Scientist: The target is the ribonuclease P protein component from Pseudomonadota.
Target sequence: MDRCQFSTNTTLQSSLKAFSRHTLKRRFDFLNVAKEGRKAVMPSLIVQAILKKGDEAEVRVGFTATRKIGSAVVRNRARRRLRSTVDLIAKERSLKSGDYVLIARQITATAPFEVLMKDFRKALTYVS
Starting binder, 65 residues: QSLEEMLKEAVEEIRDIIKEIPGNRYFGKFFVDGEYGVAIIEGDNIKVEIMSKEEAEKKMKELSQ
All structures and all verdicts on binding here are calculated, and none has been measured in a laboratory. The first variant puts K8L + E13Y + F31N into the binder. Positions 8 and 13 are on helix 1, and 31 is on strand 1. How does it fare?

Colleague: Predicted binding is far weaker, so the starting design remains the template. There, F31 pairs backbone to backbone with the target's K39 and V41, and its ring rests against target A40 and Y126. E13 lies against target R105, while K8 has no lasting contact. The model can't place the variant reliably, so its new contacts are unreadable. F31N is a plausible culprit, since asparagine is smaller and more polar than phenylalanine, but the three mutations aren't separated.

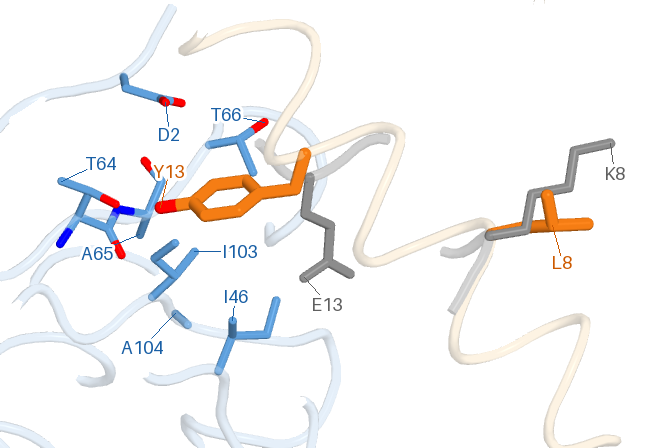
Close-up of K8L and E13Y, laid onto the starting design's pose, near target I46, T66 and I103, with old side chains gray, new ones orange and target residues blue. Throughout, dashed lines are the polar contacts of just the one model drawn; only those that persist from model to model count as bonds in the text.

Scientist: Next is I14Q + F30Y, also on the starting design. One is on helix 1, the other on strand 1. What changes?

Colleague: This variant ranks better, and both mutations pass into the template. I14 only lay against target I103. Q14 keeps that contact and adds a hydrogen bond to target Q48, which isoleucine's side chain can't make, and that probably helps. Y30 still covers target K39 but gives up F30's contact with target V41. Nearby, M6 now reaches target R105, and I17 reaches the target's F30 and A34. The pair was tried together, so the gain can't be assigned to either one.

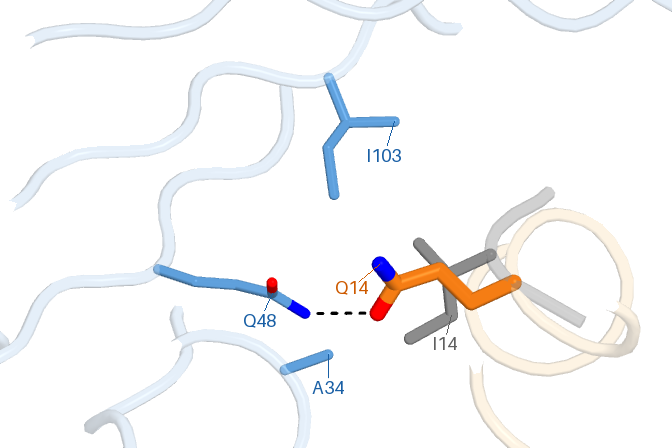
Close-up of I14Q near target A34, Q48 and I103.

Scientist: On that new template, what do M6L + Q14A + Y30F do? The first two are on helix 1, and the third returns position 30 to its starting residue.

Colleague: The predicted effect is strongly negative, and the template stands. M6 had been nestled among target V41, M42, P43 and R105, Q14 was bonded to target Q48, and Y30 covered target K39. No dependable arrangement is predicted for the variant, so what replaces those contacts is unknown. One likely cost is at position 14, because alanine's side chain can't hydrogen-bond to Q48. How much each mutation contributes stays open.

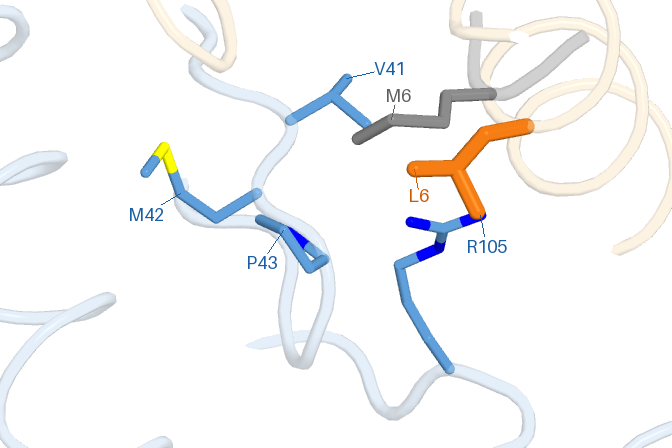
Close-up of M6L, laid onto the earlier design's pose, near target V41, M42, P43 and R105.

Scientist: Now three helix 1 positions at once: M6Y + E9Y + E20D. Where does that land?

Colleague: It is much inferior by the score, so nothing is carried forward. In the template, E9 forms a salt bridge with target R105 and E20 forms one with target R27. The variant's position on the target is too uncertain to show what happens to either. Tyrosine has no negative charge to offer R105, which may be part of the problem. E20D keeps its charge on a shorter side chain, and the contacts can't say whether that matters.

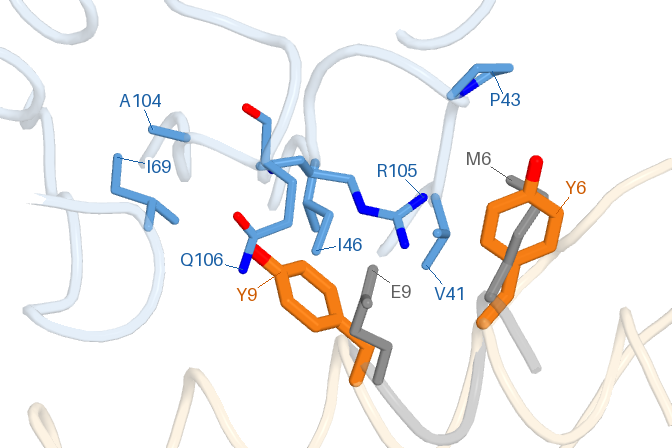
Close-up of M6Y and E9Y near target V41, P43, A104 and R105.

Scientist: What about A10V + F31R + D33N? That is one helix position, one strand position and one in the loop after the strand.

Colleague: Far worse, according to the predictions, and the template is unchanged. F31 had touched target A40, M42, K122 and Y126 as well as pairing with K39 and V41. R31 keeps only the backbone pairing with K39. N33 loses D33's backbone pairing with V41 and its salt bridge with K122, V10 has only a light contact with V41, and M6 lets go of M42, P43 and R105. Arginine brings positive charge close to two target lysines, a likely source of trouble, though the other two mutations aren't cleared.

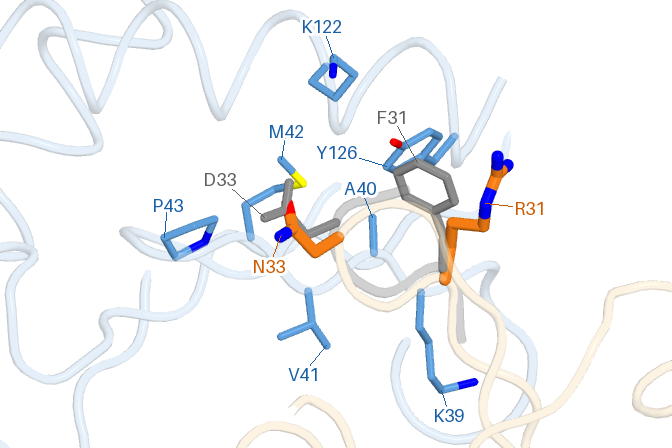
Close-up of F31R and D33N near target K39, V41, K122 and Y126.

Scientist: Then Q14H + I17L + I21Y, all along helix 1. Does the helix accept them?

Colleague: Not by these predictions: the variant ranks far below the template. Q14 held target Q48, I17 sat against the target's F30, L31 and A34, and I21 against L31 and K35. The modelled complex is too unsure to give replacements for any of these. Tyrosine is much bulkier than isoleucine and may not fit at position 21, but the contacts don't settle the cause.

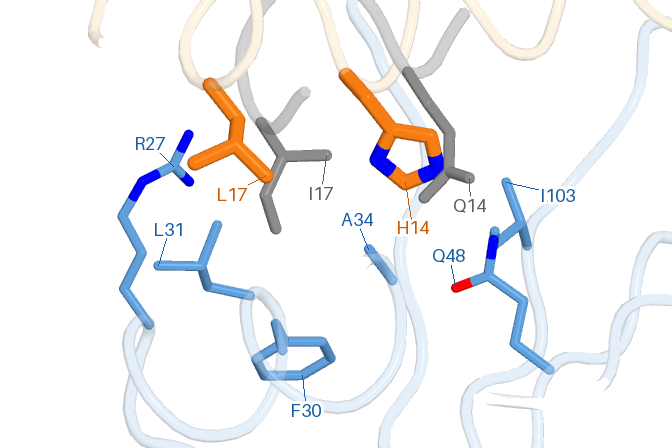
Close-up of Q14H and I17L, laid onto the earlier design's pose, near target L31, A34, Q48 and I103.

Scientist: How about I17M + F31D + D33V? The strand gains an acid while the loop loses one.

Colleague: Predicted binding drops sharply, so the template holds. Here the contacts can be read. D31 keeps the backbone pairing and still meets target A40 and Y126, but no longer M42 or K122. V33 keeps its backbone bond to V41 and loses both P43 and the salt bridge with K122. M17 gives up A34. Valine's side chain can neither pair with nor hydrogen-bond to K122, which may explain part of the loss. New contacts from V32 to V41 and from G34's backbone to Y126 don't make up for it.

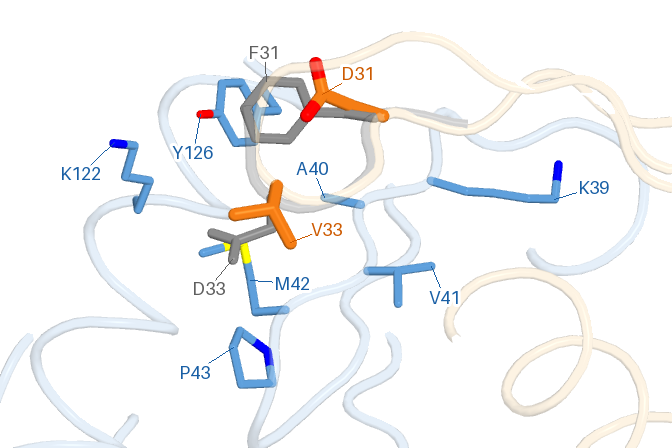
Close-up of F31D and D33V near target A40, M42, K122 and Y126.

Scientist: Two helix 1 mutations now, A10I + Q14N. What is the verdict?

Colleague: The score puts this variant well behind, and the template stays. I10 still meets target V41 and I46, just as A10 did. N14 loses the hydrogen bond to target Q48 and only grazes I103, perhaps because asparagine is shorter than glutamine. The whole binder also shifts: M6 leaves M42 and P43, and E9 loses its salt bridge with R105. Whether I10 or N14 causes the shift can't be told.

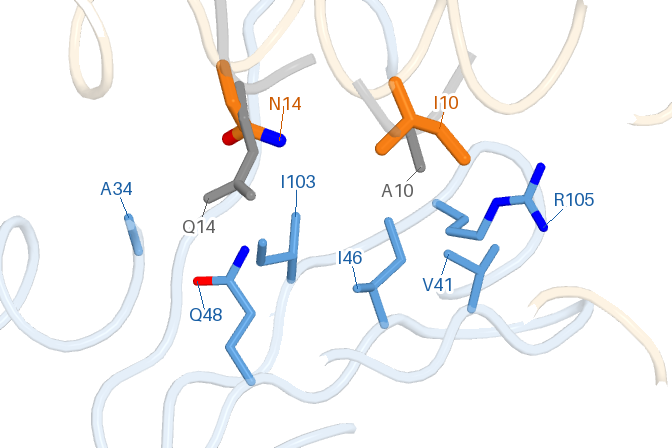
Close-up of A10I and Q14N near target V41, I46, Q48 and I103.

Scientist: And E13F + P22H + D33N? Positions 13 and 22 are on helix 1, and 33 is in the loop.

Colleague: Predicted binding is stronger, and all three mutations join the template. E13 made a hydrogen bond to target T66, whereas F13 lies across T66, K68 and I69. N33 gives up D33's salt bridge with K122 but hydrogen-bonds to the same lysine through both backbone and side chain, keeps its pairing with V41, and touches M42 and P43. H22 makes only slight contact with K35. I17 loses its target contacts, yet the total still improves. Phenylalanine's greasy ring probably suits I69, although no single mutation can claim the gain.

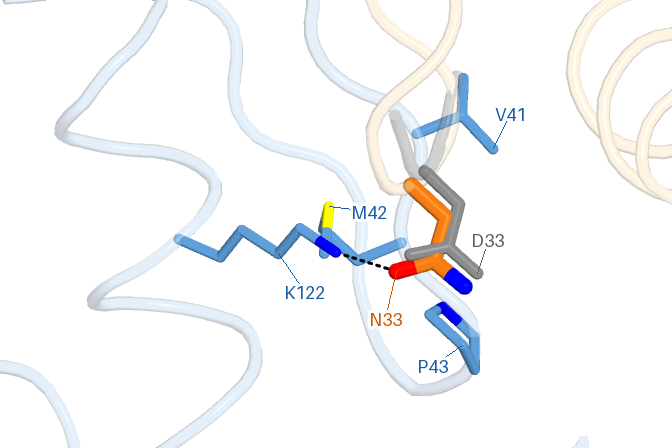
Close-up of D33N near target V41, M42, P43 and K122.

Scientist: With that as the template, what follows from Q1L + Y30R, at the binder's first residue and on strand 1?

Colleague: A large predicted loss, so neither is kept. Q1 had hydrogen-bonded to target R105, and Y30 had covered target K39. The prediction gives no trustworthy placement for the variant. Arginine next to K39 would set two positive charges side by side, which is a reasonable suspicion but not a demonstrated cause.

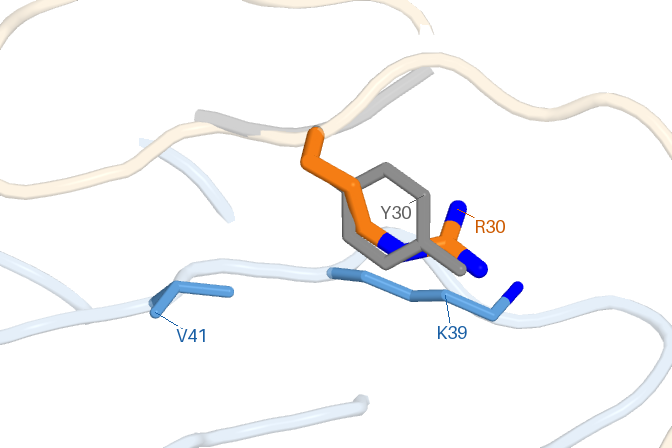
Close-up of Y30R, laid onto the earlier design's pose, near target K39 and V41.

Scientist: Next, E9Y + F31L + N33I, which touches the helix, strand and loop together. Better or worse?

Colleague: Much worse by the score, and the template is kept. Y9 replaces the salt bridge with R105 by faint contact with R105 and Q106. L31 keeps its backbone pairing and its hold on A40 and Y126, but loses M42 and K122. I33 keeps V41 and P43 and loses every bond to K122. M6 also leaves M42 and P43. Isoleucine's side chain can't hydrogen-bond to K122, a probable cost, but three changes share the blame.

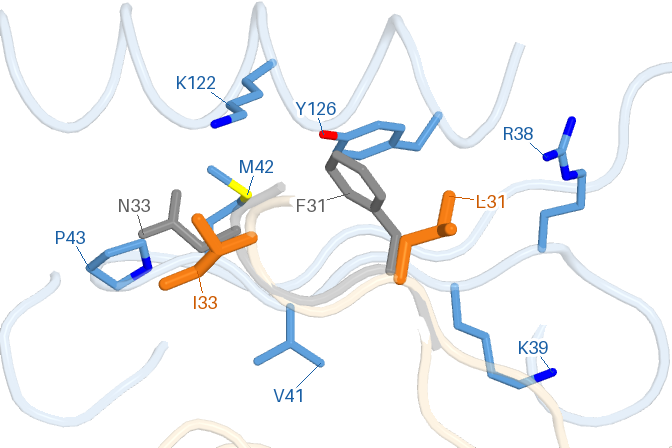
Close-up of F31L and N33I near target V41, M42, K122 and Y126.

Scientist: What does E12H + Y36F do, on helix 1 and strand 2?

Colleague: The variant ranks far worse, leaving the template as it was. E12's backbone had hydrogen-bonded to target K68, and Y36 had rested on target Y126. The binder moves, and neither new residue keeps a lasting target contact. Q1 and M6 also lose R105, and F13 loses T66. Removing a negative charge near K68 may hurt, but the pair alone doesn't show which mutation starts the shift.

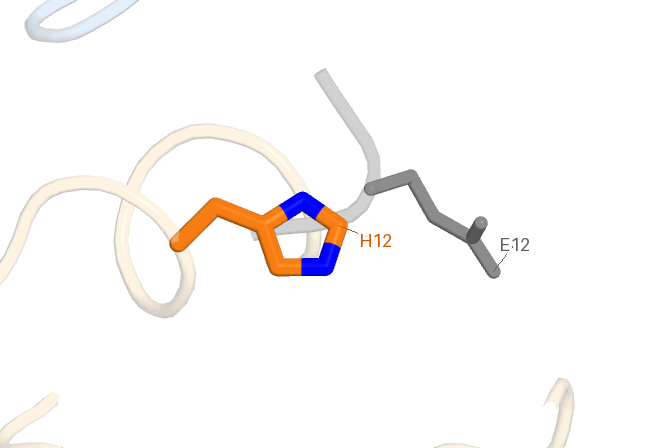
Close-up of E12H, with the old binder laid onto the new pose and no target residue close enough to be drawn.

Scientist: Then Q1K + Y30N + N33G. What do the predictions make of those?

Colleague: They are strongly negative, and nothing carries over. The template has Q1 on R105, Y30 over K39, and N33 bonded to both V41 and K122. The variant has no settled pose to compare with that. Glycine has no side chain to bond with K122, so that link at least must go, but the rest of the loss is unexplained.

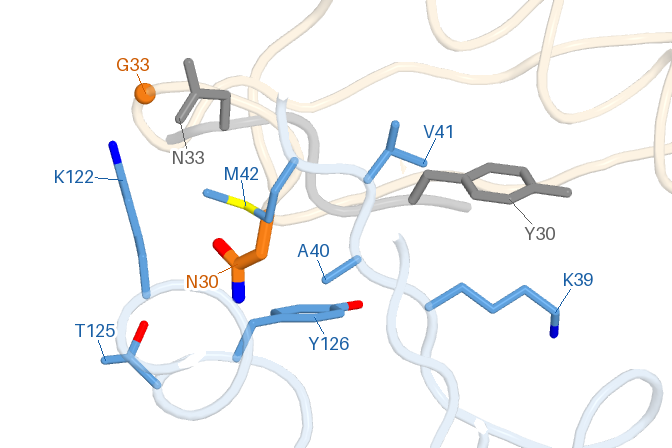
Close-up of Y30N and N33G, laid onto the earlier design's pose, near target K39, V41, M42 and K122.

Scientist: How does E9Q + A10V + F31Y compare?

Colleague: It is level with the template, which therefore stays. Q9 swaps the salt bridge with target R105 for a hydrogen bond. V10 keeps V41 and I46 and adds R105. Y31 preserves every contact F31 made, probably because it is also aromatic. Q1 loses R105, and M6 loses R105 and V41, while F13 gains Q106 and I17 gains L31. Gains and losses seem to balance.

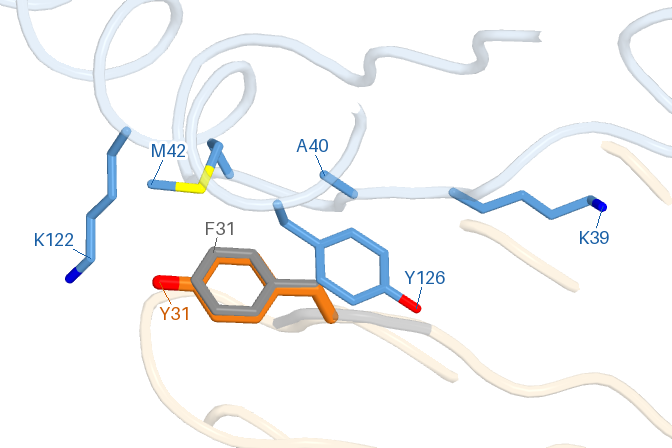
Close-up of F31Y near target A40, M42, K122 and Y126.

Scientist: And E9D + Y36F, where both changes are small?

Colleague: No real difference in the predicted ranking, so the template remains. D9 keeps the negative charge and the salt bridge with R105, and F36 still rests on Y126. This also bears on E12H + Y36F: since Y36F is harmless here, suspicion there leans towards E12H, unless E9D is hiding a cost.

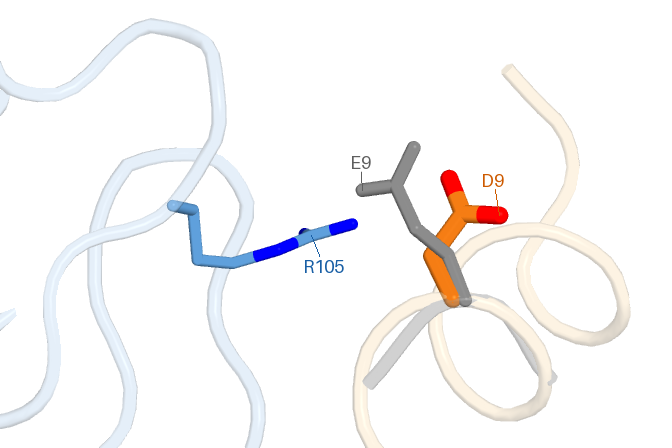
Close-up of E9D near target R105.

Scientist: What about L7F + V32A, on helix 1 and strand 1?

Colleague: Predicted binding is far weaker, and the template survives. F7 and A32 both make firmer contact with target V41 than L7 and V32 did, and E12 gains a salt bridge with K68. Against that, M6 loses P43 and R105, and A10 loses V41. The larger ring at position 7 may crowd its neighbors, but the contacts don't account for so big a drop.

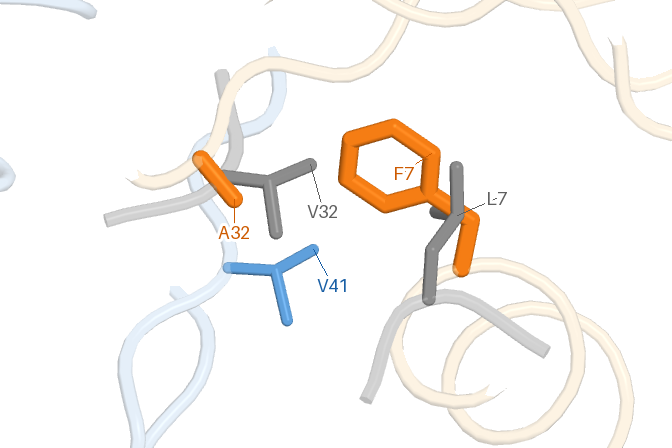
Close-up of L7F and V32A near target V41.

Scientist: So which design comes out on top, and what does it teach?

Colleague: The best is the template made by E13F + P22H + D33N on top of I14Q + F30Y. It ranks far better than the starting design, with a confidently predicted interface.
Final binder: QSLEEMLKEAVEFQRDIIKEIHGNRYFGKYFVNGEYGVAIIEGDNIKVEIMSKEEAEKKMKELSQ

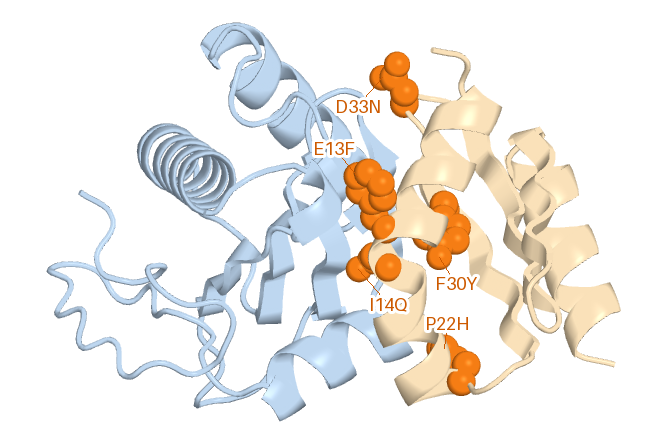
The whole final complex, with the target pale blue, the binder pale orange and the side chains that differ from the start as orange spheres.

Scientist: What does this target want from a binder?

Colleague: The predictions favor an aromatic residue at position 31, set among target A40, M42, K122 and Y126. Phenylalanine and tyrosine both serve, while every variant with asparagine, arginine, aspartate or leucine there falls far behind, always alongside other mutations. Position 33 favors asparagine, which can bond to K122 while its backbone pairs with V41. Valine, isoleucine and glycine sit in losing variants, and so does asparagine itself when it comes with F31R.

On helix 1, glutamine at 14 suits target Q48, and alanine, histidine and asparagine appear only in losing groups. Position 9 should answer R105's positive charge: glutamate and aspartate do, glutamine is tolerated, and tyrosine is best avoided. Phenylalanine at 13 looks good against T66, K68 and I69. M6 and a small residue at 10 cover the greasy patch around V41, where valine at 10 is tolerated in one variant. Tyrosine at 30 covers K39, and arginine or asparagine there is a poor bet.

Above all, avoid adding positive charge beside the target's lysines, or trading the side chains that hold K122 and Q48 for ones that can't hydrogen-bond. Most of these mutations were tried in groups, so these are leanings, and whether the final design really binds is unknown.